Scientist: The surface this nanobody covers on YabP, a sporulation protein from Alicyclobacillaceae, consists of strands and adjoining loops, with hydrophobic side chains lying among charged ones.

The target sequence is: MSDASVHHVQLENRQRAEITGVTSVESFDITEFTLTTSAGVLQVHGADLHMKHLDLESGHVIIEGLVTGMQYLPESKKKRGLTTRLKW

The starting nanobody is: DVQLVESGGGLVQAGGSLRVSCAASGRTIRDFMIGWFRQAPGKEREFVAAIIPQLGRTYYADSVKGRFTISRDSAKNTVYLQMNSLKPEDTAVYYCAAEEMDFTPRPYRPEDYDYWGQGTQVTVSS

Numbering runs sequentially along each chain, with no antibody scheme. How do the two meet?

Colleague: The structures and binding outcomes here are all computed, not measured. The binder's CDR1 loop reaches the target's acidic D55 and E57, CDR2 covers its hydrophobic V25, F28 and L54, and CDR3 lies along its L49 to K52 stretch and against F28 and I30. The starting design is our incumbent, the one each variant is built from and compared with until another displaces it.

Scientist: Take D to L at position 102, in CDR3. The aspartate rests against target K52 and forms a salt bridge with it. What happens?

Colleague: Predicted binding is weaker, and the variant has no reliable placement on the target. Leucine's shape may suit this loop poorly, but the contacts cannot tell us whether losing the charge matters.

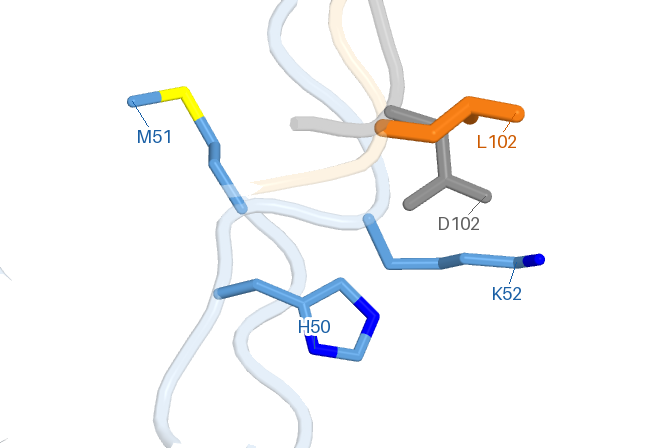
D to L at position 102, laid onto the earlier pose, with the old side chain gray, the new one orange and target H50, M51 and K52 blue. Each close-up shows one of several predicted models, with close polar atoms joined by dashes; some don't hold up in repeat predictions, and the text doesn't count them.

Scientist: What about R to D at position 57? That CDR2 arginine hydrogen-bonds to the backbone of target V25 and E26.

Colleague: It underperforms in silico, leaving the binding geometry uncertain. Aspartate cannot donate those hydrogen bonds, and its charge may be unwelcome near the target's acidic E26.

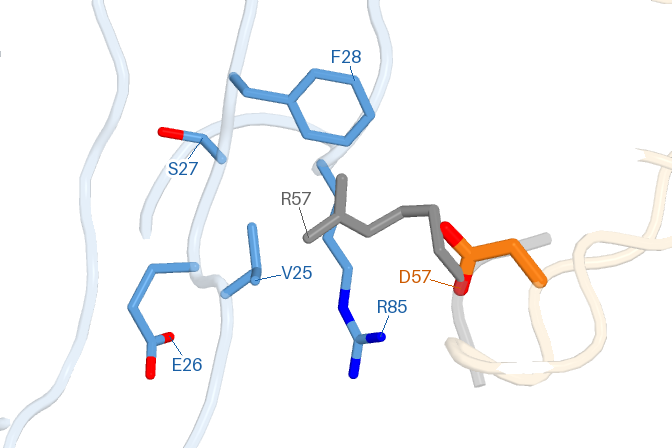
R to D at position 57, with target V25, E26, S27 and F28.

Scientist: Suppose we combine R to D at position 57 with D to L at position 102, changing the partners of target V25, E26 and K52 together.

Colleague: Predicted affinity is lower, and no dependable complex emerges. Neither replacement appears to compensate for the other.

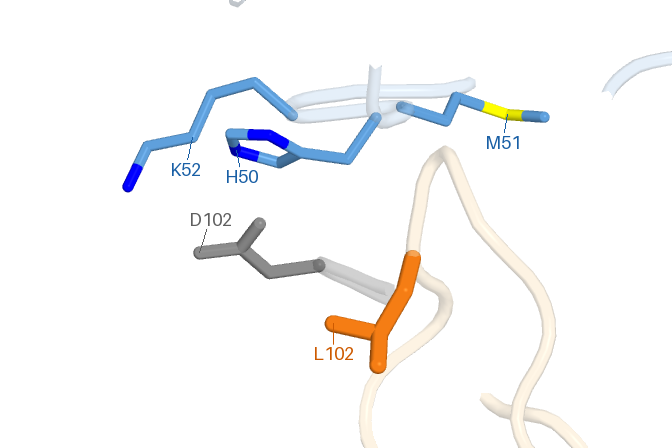
D to L at position 102 in the double variant, laid onto the earlier pose, with target H50, M51 and K52.

Scientist: In CDR1, consider R to Q at position 30. The arginine forms salt bridges with target D55 and E57 and leans on the latter.

Colleague: That is predicted to impair binding. The new contacts are unresolved, but glutamine is neutral, so it probably gives up a useful attraction to this acidic edge.

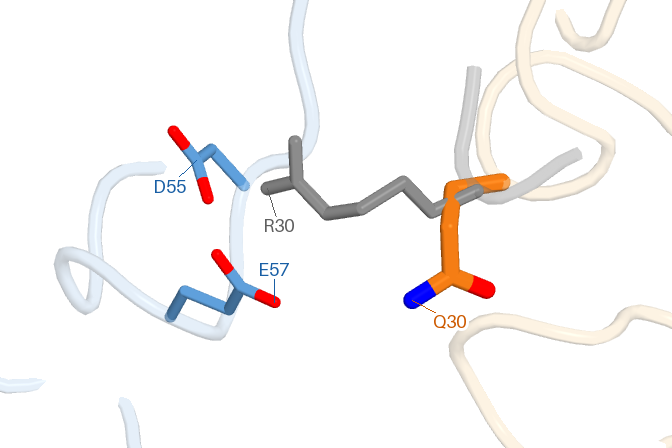
R to Q at position 30, with target D55 and E57.

Scientist: And L to Q at position 55, where the CDR2 leucine nestles against target V25 and L54?

Colleague: The variant underperforms in silico and settles into no clear orientation. A polar amide is likely a poor partner for these hydrocarbon side chains, since burying it costs hydrogen bonds to water.

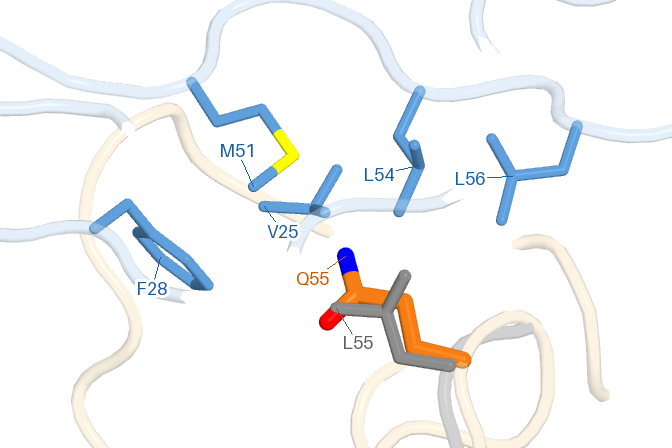
L to Q at position 55, laid onto the earlier pose, with target V25, F28 and L54.

Scientist: How about F to I at position 103? This CDR3 residue's backbone hydrogen-bonds to the backbone of target M51.

Colleague: Predicted binding is weaker, with no trustworthy structure to inspect. Isoleucine has the same backbone groups, so the side chain presumably matters too, perhaps because the ring helps seat the loop.

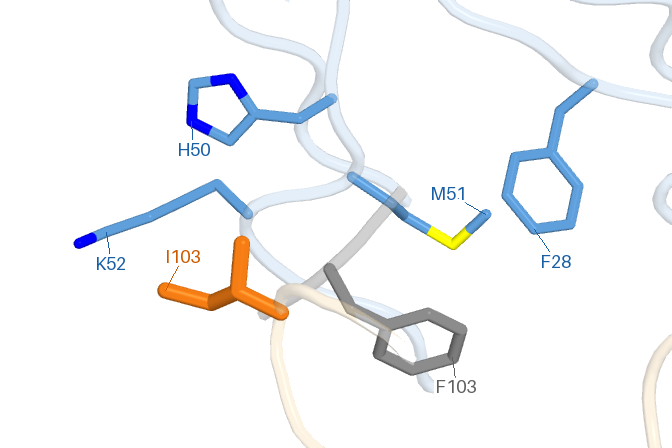
F to I at position 103, with target F28, H50, M51 and K52.

Scientist: Nearby is M to G at position 101. The methionine lies against target L54.

Colleague: This variant outperforms the starting design in silico and becomes the incumbent. G101 only grazes target M51 and K52, but binder F103 now presses against M51, and binder P105 gains contact with target D29 and I30. Glycine's small size and flexibility may let its neighbours settle closer.

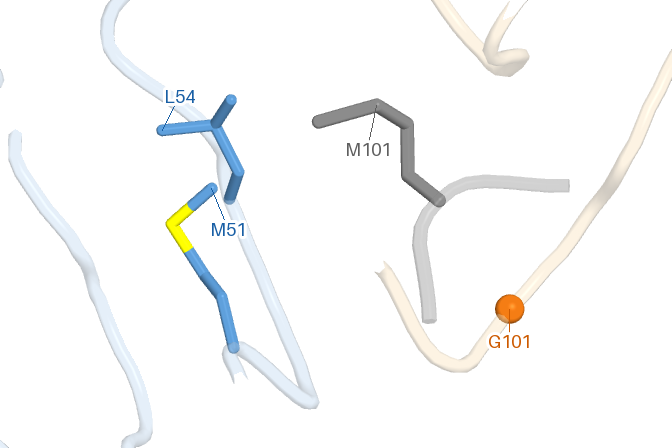
M to G at position 101, with target M51 and L54.

Scientist: With G101 in place, what does P to A at position 105 do? The proline touches target F28, D29 and I30.

Colleague: Predicted affinity is about the same, so the incumbent stays. Alanine keeps only the D29 contact, and binder D102 loses its salt bridge to target K52. The contacts don't explain why this costs so little.

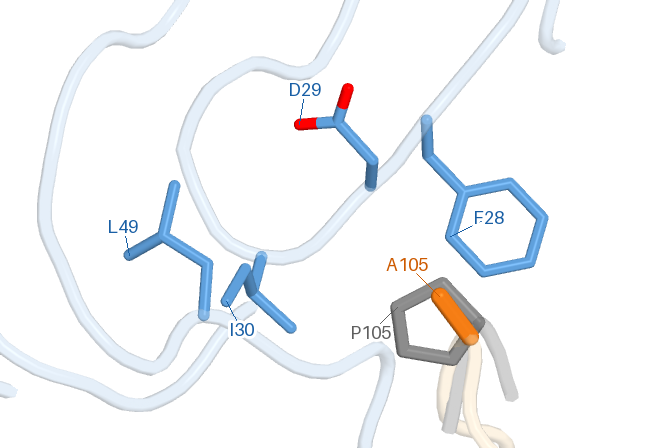
P to A at position 105, with target F28, D29, I30 and L49.

Scientist: In CDR2, take I to R at position 52 with L to I at position 55. The original isoleucine sits on target F28, and the leucine on target V25 and L54.

Colleague: Predicted binding is far weaker, and the arrangement of the complex is in doubt. A charge in the hydrophobic patch could be costly, as could altered branching at position 55, but their effects cannot be separated.

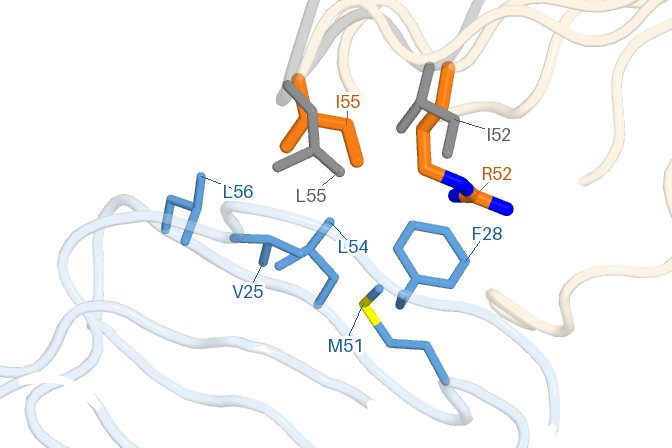
I to R at position 52 and L to I at position 55, with target V25, F28 and L54.

Scientist: What of F to R at position 103? In the incumbent, phenylalanine both rests on target M51 and pairs with its backbone.

Colleague: The replacement is predicted to diminish binding. Arginine merely brushes target H50, the M51 contacts vanish, and the salt bridge from binder D102 to target K52 goes too. Together with the isoleucine result, this suggests that the ring helps hold the backbones together.

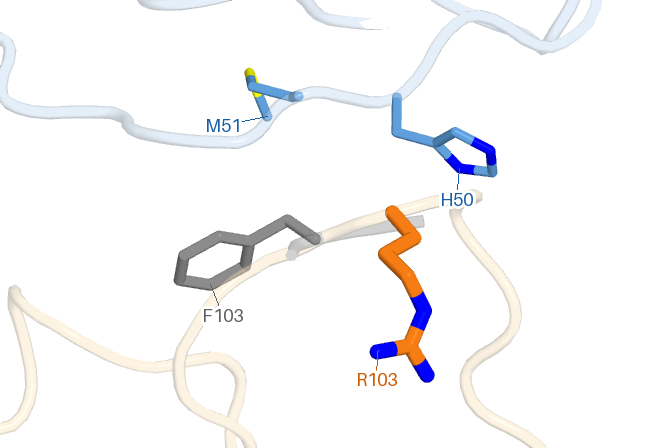
F to R at position 103, with target H50 and M51.

Scientist: Now G to L at position 101 with P to F at position 105. Glycine skims target M51 and K52, while proline covers target F28, D29 and I30.

Colleague: The pair underperforms in silico, without a convincing docked structure. Added bulk may crowd CDR3, though either replacement could be responsible.

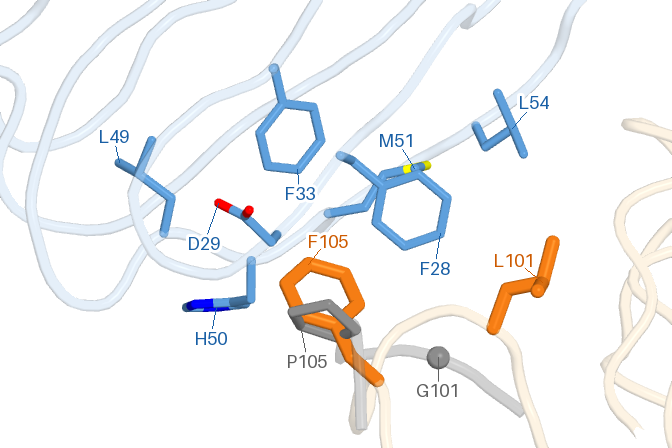
G to L at position 101 and P to F at position 105, with target F28, D29, M51 and L54.

Scientist: Then F to Y at position 32 with D to V at position 102? F32, in CDR1, has no lasting target contact. D102 lies against target H50 and K52, with a hydrogen bond to the first and a salt bridge to the second.

Colleague: Predicted affinity is higher, and both replacements carry forward. Y32 still has no regular partner, V102 rests on H50, and binder R106 gains contact with target I30. The salt bridge seems dispensable here. Valine may fit where the longer leucine did not, but the loop now contains G101, and tyrosine could also contribute.

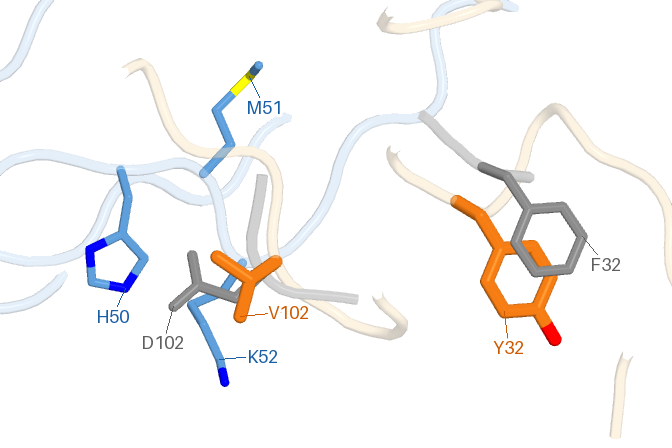
D to V at position 102 and F to Y at position 32, with target H50, M51 and K52.

Scientist: What follows from E to M at position 99? This CDR3 glutamate makes no consistent contact with the target.

Colleague: It is predicted to boost binding, so M99 joins the incumbent. Methionine makes no consistent contact either, so the interface offers no direct explanation. An effect on loop shape or overall charge is possible.

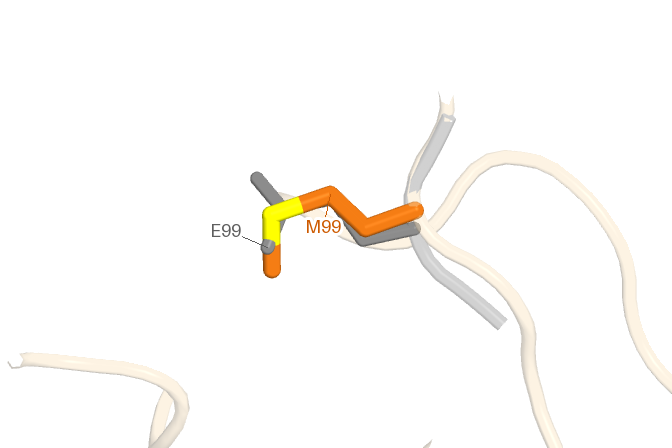
E to M at position 99, with no target residue close enough to be drawn.

Scientist: Consider R to K at position 57 with R to S at position 106. By now R57 has no stable target partner, while R106 lies on target I30.

Colleague: Predicted binding is essentially unchanged, and neither replacement is kept. K57 meets target F28, while S106 hardly reaches I30. A gain may offset a loss, or both may matter little.

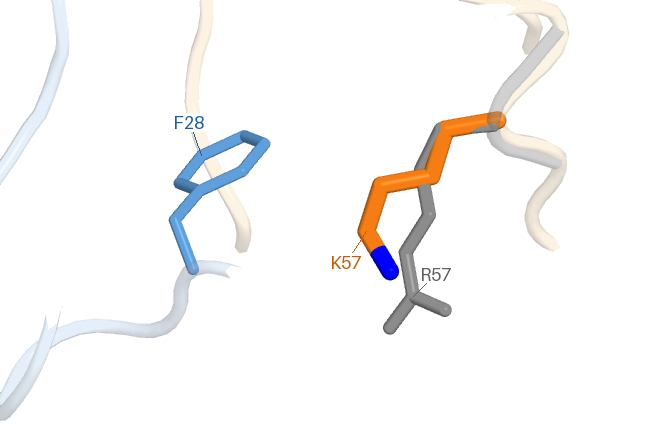
R to K at position 57, with target F28.

Scientist: And V to K at position 102, where valine rests on target H50?

Colleague: Predicted binding is stronger, making this the incumbent. Lysine rests on the same histidine, so the contacts alone don't account for the gain. Its long hydrocarbon stem may preserve the packing while its charged tip stays in water.

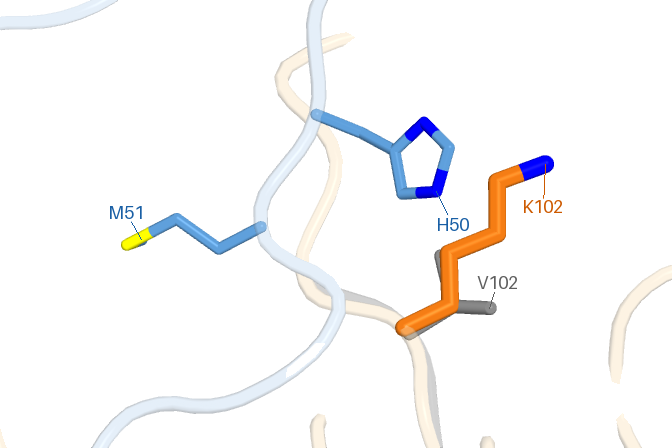
V to K at position 102, with target H50 and M51.

Scientist: How does P to S at position 105 fare? Proline still contacts target F28, D29 and I30.

Colleague: It is predicted to improve binding and is carried forward. Serine stays against F28 and D29 and hydrogen-bonds to the backbone of I30. Since alanine made no clear difference, the hydroxyl is a likelier cause than simply removing the proline ring.

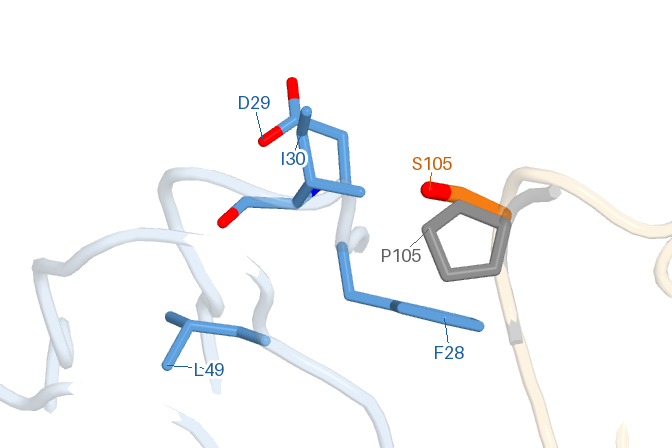
P to S at position 105, with target F28, D29, I30 and L49.

Scientist: From there, take S to F at position 105, replacing the serine that touches target F28 and D29 and bonds to the I30 backbone.

Colleague: Predicted affinity is much lower. Phenylalanine touches D29 and I30 but loses F28 and the hydrogen bond, and binder R106 comes away from I30. Binder R30 regains a salt bridge with target E57, which is not enough. The ring probably crowds a spot suited to something small.

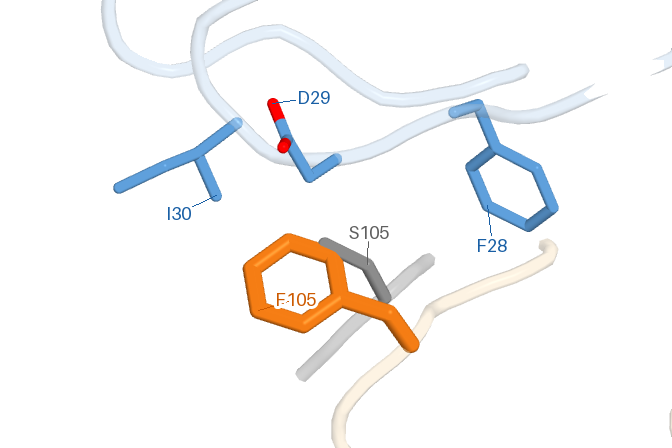
S to F at position 105, with target F28, D29 and I30.

Scientist: What about I to L at position 52, where isoleucine sits on target F28?

Colleague: It underperforms in silico by a wide margin. Leucine keeps F28 and even adds target L54, so the contacts don't explain the drop. The site may depend on isoleucine's particular shape, with its branch close to the backbone.

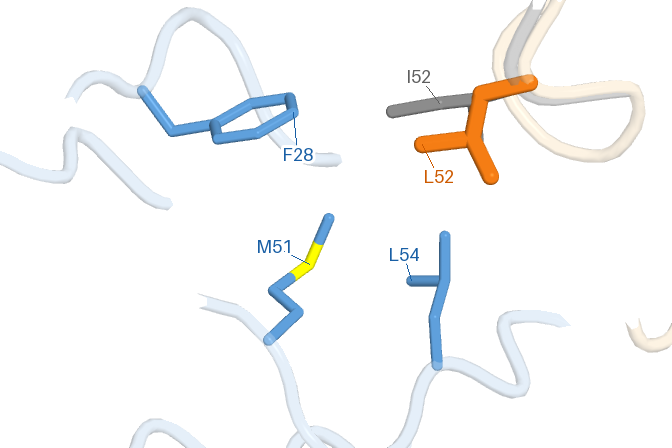
I to L at position 52, with target F28, M51 and L54.

Scientist: Take Q to H at position 54 with S to K at position 105. The CDR2 glutamine leans on target L54 and hydrogen-bonds to the backbone of L54 and L56. Serine meets target F28, D29 and the I30 backbone.

Colleague: Together they are predicted to diminish binding sharply, and no credible binding mode appears. Histidine may miss glutamine's hydrogen bonds, and lysine may be too long for the serine site, but neither is tested alone.

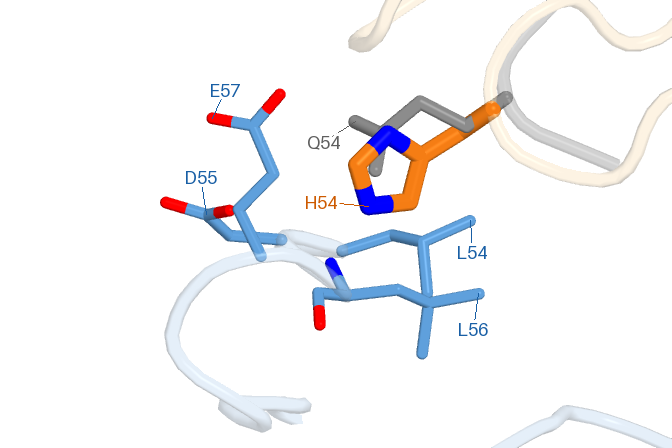
Q to H at position 54, with target L54, D55, L56 and E57.

Scientist: Which design comes out best overall?

Colleague: The incumbent carrying F to Y at position 32, E to M at position 99, M to G at position 101, D to K at position 102 and P to S at position 105. Its predicted binding is far stronger than the starting design's, and its interface is modelled with confidence.

Its sequence is: DVQLVESGGGLVQAGGSLRVSCAASGRTIRDYMIGWFRQAPGKEREFVAAIIPQLGRTYYADSVKGRFTISRDSAKNTVYLQMNSLKPEDTAVYYCAAMEGKFTSRPYRPEDYDYWGQGTQVTVSS

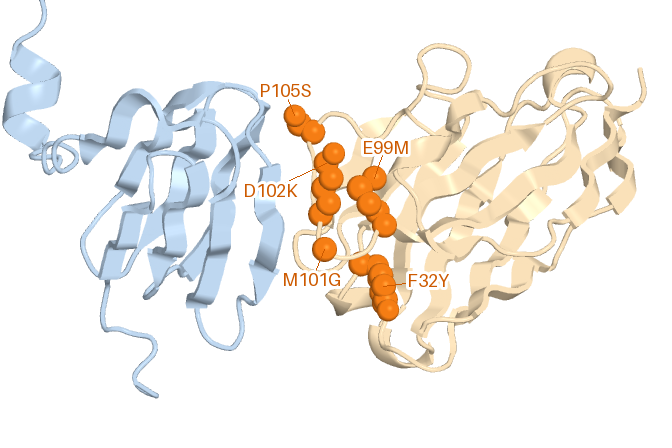
The whole final complex, with the target pale blue, the binder pale orange and the side chains that differ from the start as orange spheres.

Scientist: So what does this target want from a binder?

Colleague: The predictions favor closely fitted hydrophobic side chains over the target's V25, F28 and L54, supplied by binder I52 and L55. Beside them, binder Q54 offers an amide to the target backbone, and binder R30 brings a positive charge to target D55.

In CDR3, they favor glycine at 101, lysine at 102 against target H50, phenylalanine at 103 against target M51, and a small hydrogen-bonding serine at 105 for the target's I30 backbone. Methionine is preferred to glutamate at 99 despite having no steady contact, while positions 57 and 106 show some tolerance.

They disfavor an acid at binder position 57, glutamine at 30 or 55, losing the ring at 103 and adding bulk at 105. At 52, even leucine is a poor substitute for isoleucine, so the hydrophobic patch appears to need a matching shape as well as matching chemistry.